Biochemist: The target is a plasmid stabilization protein from Campylobacterales: MKIVYEEHFVKSLKNILSYIALDKKSAAKTFKSKLITHIGQIPNNPKMYKKSFYSNDETYRDMAFQGYTVTYKIEQTEIKILEIFKWQDK

The starting binder is an antibody Fv: VH: EVQLVQSGAEVKKPGASVKVSCKASGYTLTSYAIHWVRQAPGQGLEWIGGINPKFDDTKYRQKFQGRVTMTADTSTSTVYMELSSLRSEDTAVYYCARDRRLAVSSDYYSAFDVWGQGTLVTVSS VL: DVQVTQSPSSLSASVGDRVTITCRSSQSLDPFTIYDDFSWYLHKPGKAPQLLIYEIDNRASGVPDRFSGSGSGTDFTLTISSLQPEDFATYYCMQVRPGLATFGQGTKVEIK

This is the structural model for those sequences.
Amino acid sequence: MKIVYEEHFVKSLKNILSYIALDKKSAAKTFKSKLITHIGQIPNNPKMYKKSFYSNDETYRDMAFQGYTVTYKIEQTEIKILEIFKWQDK
Amino acid sequence: EVQLVQSGAEVKKPGASVKVSCKASGYTLTSYAIHWVRQAPGQGLEWIGGINPKFDDTKYRQKFQGRVTMTADTSTSTVYMELSSLRSEDTAVYYCARDRRLAVSSDYYSAFDVWGQGTLVTVSS
Amino acid sequence: DVQVTQSPSSLSASVGDRVTITCRSSQSLDPFTIYDDFSWYLHKPGKAPQLLIYEIDNRASGVPDRFSGSGSGTDFTLTISSLQPEDFATYYCMQVRPGLATFGQGTKVEIK
Repeated sequence: MKIVYEEHFVKSLKNILSYIALDKKSAAKTFKSKLITHIGQIPNNPKMYKKSFYSNDETYRDMAFQGYTVTYKIEQTEIKILEIFKWQDK
Repeated sequence: EVQLVQSGAEVKKPGASVKVSCKASGYTLTSYAIHWVRQAPGQGLEWIGGINPKFDDTKYRQKFQGRVTMTADTSTSTVYMELSSLRSEDTAVYYCARDRRLAVSSDYYSAFDVWGQGTLVTVSS
Repeated sequence: DVQVTQSPSSLSASVGDRVTITCRSSQSLDPFTIYDDFSWYLHKPGKAPQLLIYEIDNRASGVPDRFSGSGSGTDFTLTISSLQPEDFATYYCMQVRPGLATFGQGTKVEIK
């Protein structure tokens, strides 16, 4: 399955990386690199993370990463990475 | 050991085609994109295009669109670049190179961490 | 299309010198997106290119710490803090965007 990064995810990640970089630029870079690596594992086992708390549709999944939640949708040929946010911001 | 091993030198006449192979070993071919880069005599490096072997997705620099075809054979762990309608200015060393990023998404390139040894293609009358 | 202008086109230096090479891109790199990247390569005659720096300032595996990268926006720099005999080569920068990679024209570093 191919990973597709949705616009909301890309925009939200940009804001998060900007915030982290205010403290330490290298931390933002490490966060991005580790996050993308974790996302890259999803096609190997698409149902490895919990069903999304924010949807009744079981094809929506939530991956926890360093205090953030990444929501993705499992489709027939694609995995769509929809959003990233802090738990308390929802 | 991760390696990319390319086919041998080729001599072609103008108007012919050439097909260069790049055999991957030490890793699974479909895990990373493969790029093709050339260097003409006295010139710098020029990116030709890339293939994602997992999805059979190709991207070509516009200059080569219509003349280049990149393919992958996962059963032999080999990618190919075919360049048609050859001209004397296509004389160059052609390299294959592996993208460092996992090929889980199309169009998401990074840097080229493993390179083949190069294949000299000479186009002369 | 992206154009990447590298300078100088050549330079002469002695062993032990500090060397800087710059690239300027026609398109700003957004460091907070997953799509853009900037890298540096070393190329010697008769050998394949070698990756030195990826993601602007990360050294590739096995690359000595005398090599460092920096930059943002449109301007990027490779620095060799103390040039060694094996560092005489041609250096290339490369910018990537979705489905596109663009090399600079190269900088030849020669022995003085």

Where do they meet?

Structural biologist: The antibody's VH meets the target's N-terminal strand at Lys2 and Ile3, while VL covers a helical surface mixing hydrophobic residues with lysines. Numbering is sequential along each chain, and residues without a VH or VL label are the target's. All structures and binding effects here are computed, not measured in a laboratory.

Biochemist: True or false: VL Ile34Gln weakens binding.

Structural biologist: True, as predicted. In CDR-L1, VL Ile34 rests against Tyr5 and Ile36. With glutamine, no reliable binding arrangement emerges, suggesting that a polar amide suits this hydrophobic patch poorly.

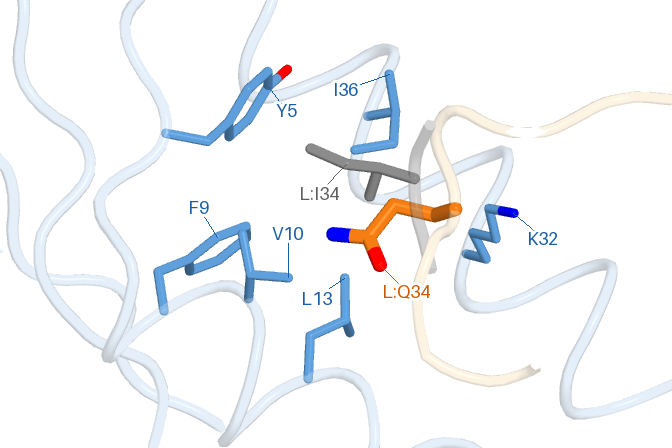
VL Ile34Gln overlaid on the earlier pose near Tyr5 and Ile36, with the old side chain gray, the new orange and target residues blue. The close-ups each come from a single predicted structure, whose polar contacts are dashed; only those that persist from model to model count as bonds in the text.

Biochemist: Assume VL Ile34Val + VL Asn58Lys. Does binding drop?

Structural biologist: Yes, it is predicted to drop, and the antibody's placement is uncertain. Valine shortens a hydrophobic side chain, while lysine puts positive charge where CDR-L2 hydrogen-bonds to Lys29. Either could hurt.

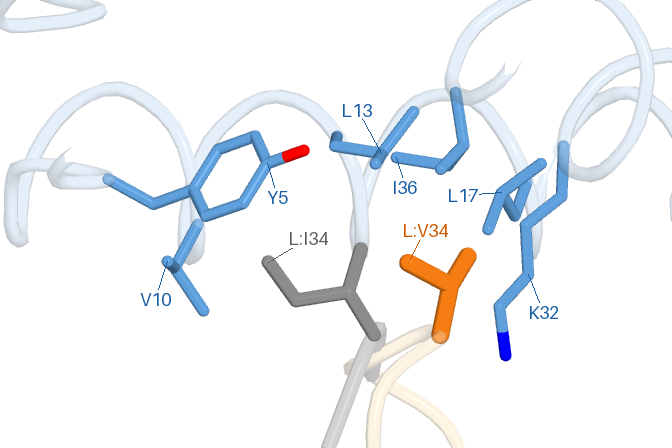
VL Ile34Val overlaid on the earlier pose near Tyr5 and Ile36.

Biochemist: Could VL Phe32Trp boost affinity?

Structural biologist: Yes, predicted affinity rises, making this the running best. Phenylalanine touches Lys14, Leu17, Ser18 and Ala21. The larger indole reaches Lys25, Ala28 and Lys29, probably burying more helical surface.

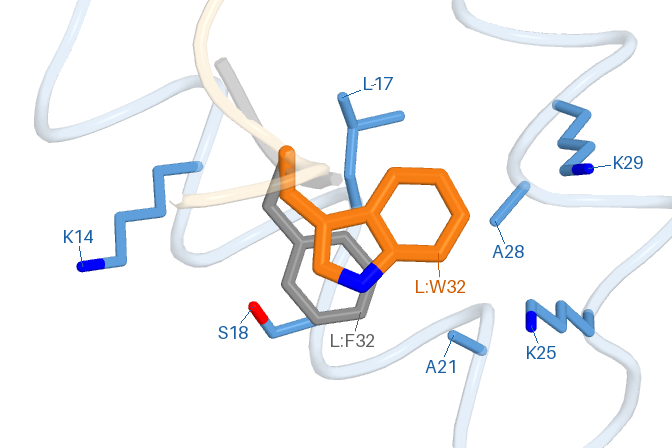
VL Phe32Trp among Leu17, Ala21, Lys25, Ala28 and Lys29.

Biochemist: True or false: VL Pro31Glu makes a weaker binder.

Structural biologist: False, it is modelled as stronger and carries forward. Proline only grazes Lys32, whereas glutamate forms a salt bridge with Lys25, plausibly complementing this positive surface.

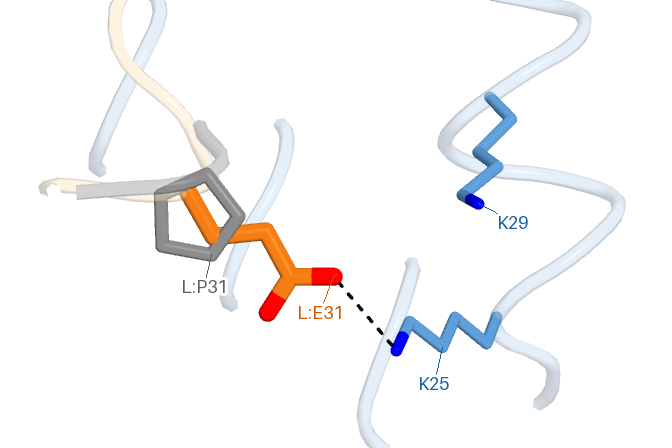
VL Pro31Glu beside Lys25 and Lys29.

Biochemist: Suppose we introduce VH Tyr108His + VL Trp32Phe. Does binding fall?

Structural biologist: No, it is predicted to stay about level, so the running best stands. Phenylalanine gives up Lys25, Ala28 and Lys29, while the CDR-H3 histidine contacts Ile36 instead of Tyr5. The histidine may offset the smaller ring, but it isn't tested alone.

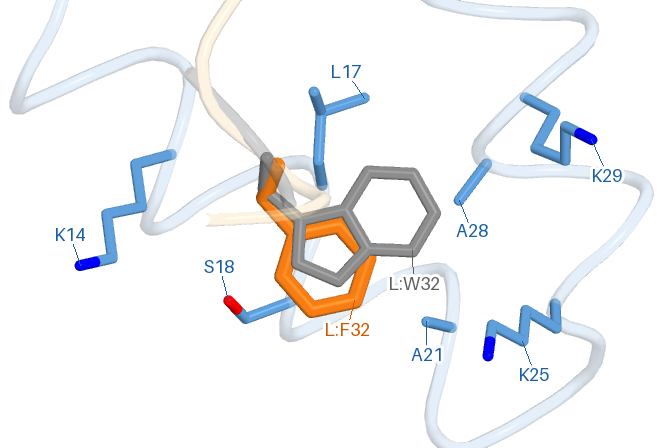
VL Trp32Phe near Leu17, Ala21 and Ala28.

Biochemist: Could VL Glu31Trp strengthen binding?

Structural biologist: No, computed binding weakens. Tryptophan lies against the surface from Leu17 to Lys29, but the glutamate's bridge to Lys25 disappears. The pose also shifts, costing VH Ser105 its contact with Ile3 and VH Ser106 its hydrogen bond to Lys2. Those losses apparently outweigh the new packing.

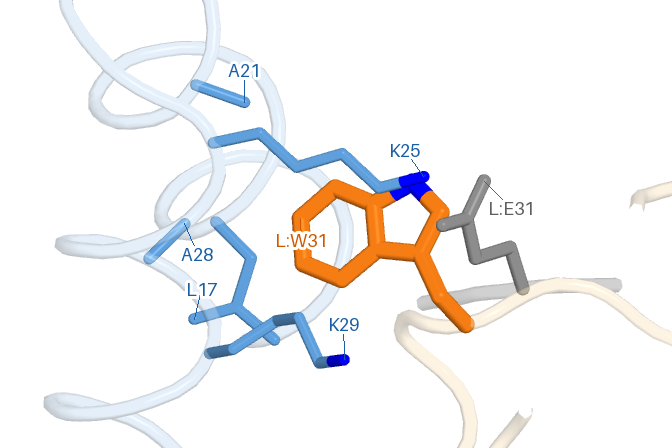
VL Glu31Trp near Leu17, Lys25 and Lys29.

Biochemist: True or false: VL Trp32Ile loosens binding.

Structural biologist: True, and the predicted loss is large. Isoleucine retains Lys14, Leu17 and Ser18 but misses Ala21, Lys25, Ala28 and Lys29. Hydrophobicity alone seems insufficient without a broad aromatic face.

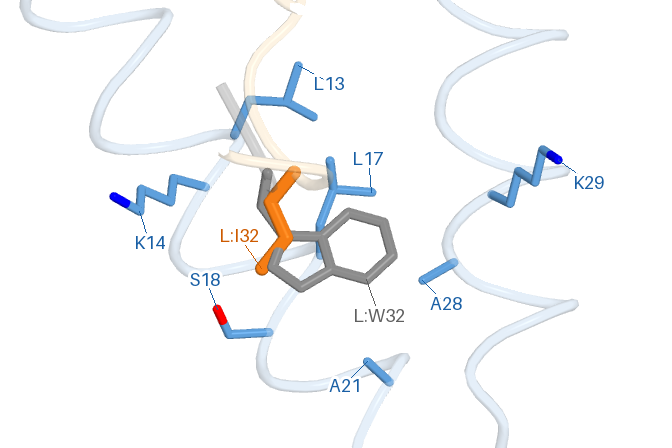
VL Trp32Ile near Lys14, Leu17, Ser18 and Ala21.

Biochemist: Assume VL Trp32Tyr + VL Asn58Asp. Is a drop expected?

Structural biologist: No, predicted binding is about the same, and neither change is kept. Tyrosine covers only Leu17, Ser18 and Ala21, while aspartate turns the hydrogen bond to Lys29 into a salt bridge. The effects may cancel.

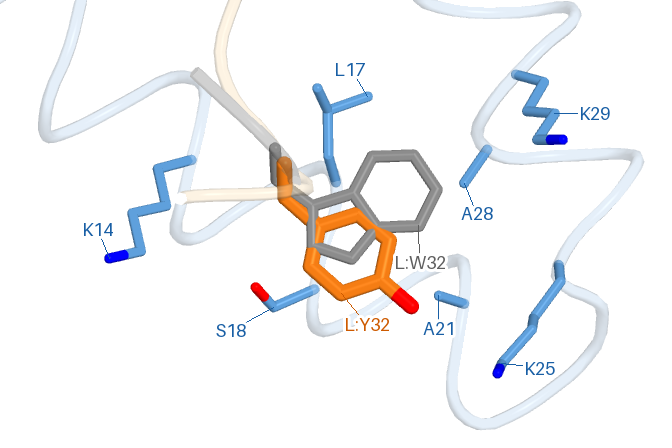
VL Trp32Tyr near Leu17, Ser18 and Ala21.

Biochemist: Could VL Asn58Asp + VL Pro98Arg improve affinity?

Structural biologist: Yes, modelled affinity improves, and both enter the running best. Aspartate pairs with Lys29 and VL Glu55 gains a bridge to Lys32, although VL Tyr35 leaves Val10. Neither proline nor arginine in CDR-L3 holds a steady target contact here. Charge pairing is a plausible explanation, but neither change can take sole credit.

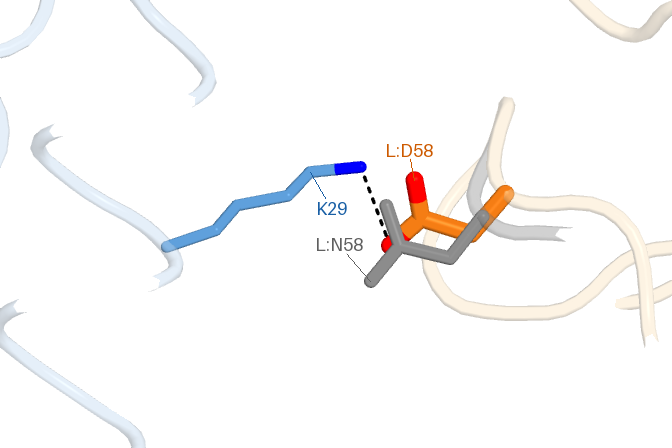
VL Asn58Asp beside Lys29.

Biochemist: True or false: VH Arg101Trp + VL Glu55Tyr weakens binding.

Structural biologist: True, severely so in the prediction. Tryptophan removes a positive charge near Lys32 and touches Ile36, which looks helpful. Tyrosine keeps the backbone hydrogen bond to Lys29 but loses the salt bridge to Lys32. That loss may dominate, though the variant doesn't separate the changes.

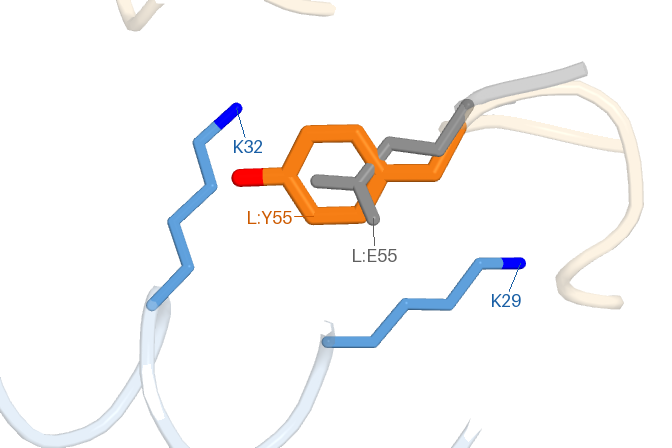
VL Glu55Tyr beside Lys29 and Lys32.

Biochemist: Suppose we make VH Val104Leu + VL Thr33Ser. Does binding decline?

Structural biologist: No, it is predicted to rise, and both carry forward. In CDR-H3, leucine preserves the packing and backbone hydrogen bond with Ile3 and also reaches Gly40. Serine, like threonine, only brushes Val10 and Lys14, while VL Tyr35 regains Val10. Either change could be improving the fit.

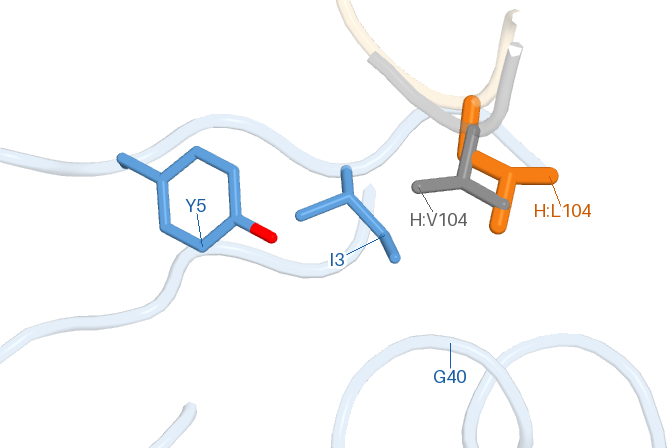
VH Val104Leu near Ile3, Tyr5 and Gly40.

Biochemist: Could VL Tyr35Asn boost binding?

Structural biologist: No, predicted binding falls sharply. The small amide loses tyrosine's contact with Val10 and finds no lasting replacement. A salt bridge between VL Arg98 and Glu7, present in the running best, also goes, so the ring may help support its neighbors.

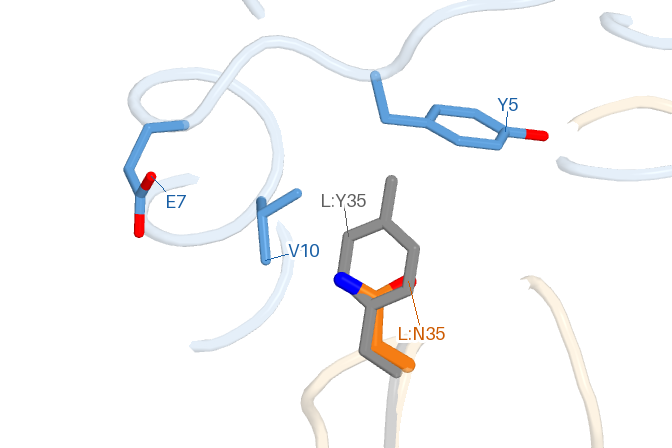
VL Tyr35Asn near Tyr5, Glu7 and Val10.

Biochemist: True or false: VH Ser105Met lowers affinity.

Structural biologist: True, computed affinity is far lower. Methionine touches Ile3 and Tyr5 just as serine does, but neighboring VH Leu104 loses its packing and backbone hydrogen bond with Ile3. The extra bulk probably pries the loop off the strand.

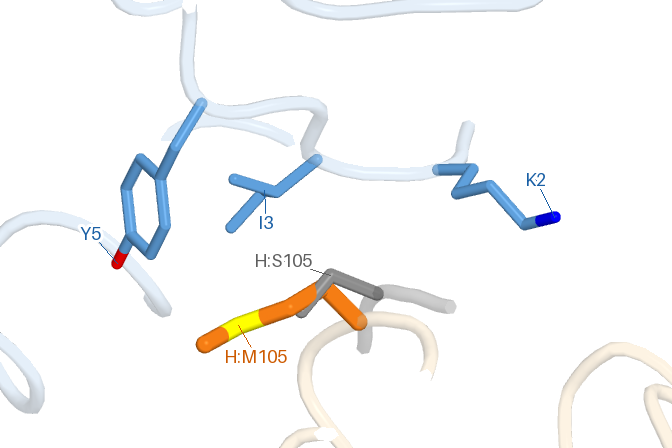
VH Ser105Met beside Lys2, Ile3 and Tyr5.

Biochemist: Assume VL Ile34Arg + VL Tyr35Ser. Does binding drop?

Structural biologist: Yes, a steep drop is predicted, with no dependable pose to inspect. Isoleucine and tyrosine together cover Tyr5 and Val10, a patch that charged and small polar replacements presumably fit poorly.

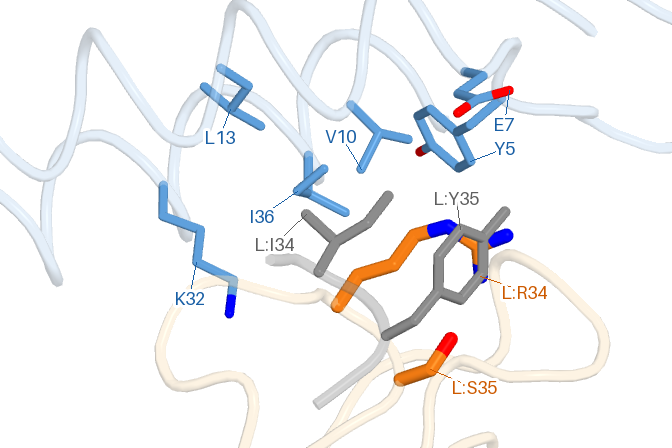
VL Ile34Arg + VL Tyr35Ser overlaid on the earlier pose near Tyr5 and Val10.

Biochemist: Could VL Asp57Ile + VL Arg98Gly raise affinity?

Structural biologist: No, it is expected to fall, so the running best stays. Isoleucine touches Lys29 but cannot replace aspartate's salt bridges to Lys25 and Lys29, and glycine loses the bridge to Glu7. A new pairing of VL Glu55 with Lys29 apparently doesn't compensate.

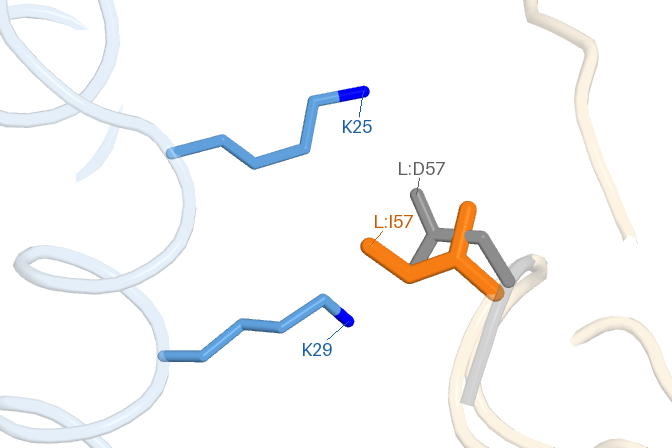
VL Asp57Ile beside Lys25 and Lys29.

Biochemist: Which variant comes out best overall?

Structural biologist: The one carrying VH Val104Leu + VL Pro31Glu + VL Phe32Trp + VL Thr33Ser + VL Asn58Asp + VL Pro98Arg. It has a confidently modelled interface and is predicted to bind far better than the start: VH: EVQLVQSGAEVKKPGASVKVSCKASGYTLTSYAIHWVRQAPGQGLEWIGGINPKFDDTKYRQKFQGRVTMTADTSTSTVYMELSSLRSEDTAVYYCARDRRLALSSDYYSAFDVWGQGTLVTVSS VL: DVQVTQSPSSLSASVGDRVTITCRSSQSLDEWSIYDDFSWYLHKPGKAPQLLIYEIDDRASGVPDRFSGSGSGTDFTLTISSLQPEDFATYYCMQVRRGLATFGQGTKVEIK

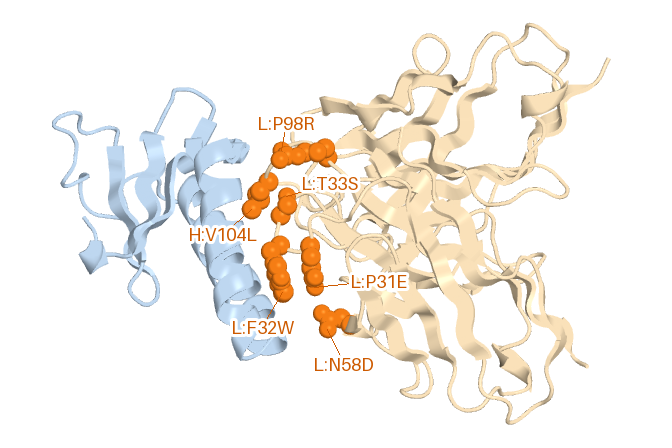
The whole final complex, with the target pale blue, the binder pale orange and side chains that differ from the start as orange spheres.

Biochemist: What does this target want from a binder?

Structural biologist: The predictions favor a broad aromatic at VL position 32, preferably tryptophan, with VL Ile34 and VL Tyr35 covering the patch around Tyr5 and Val10. They favor acidic side chains at VL positions 31, 55, 57 and 58, facing Lys25, Lys29 and Lys32, though only VL Glu31 is tested in isolation. Along the strand, they favor VH Leu104 with its backbone paired to Ile3 and a small neighbor in VH Ser105. They argue against polar replacements on the hydrophobic patch, sacrificing salt bridges for hydrophobic contact, and bulk that disturbs the pairing with the strand.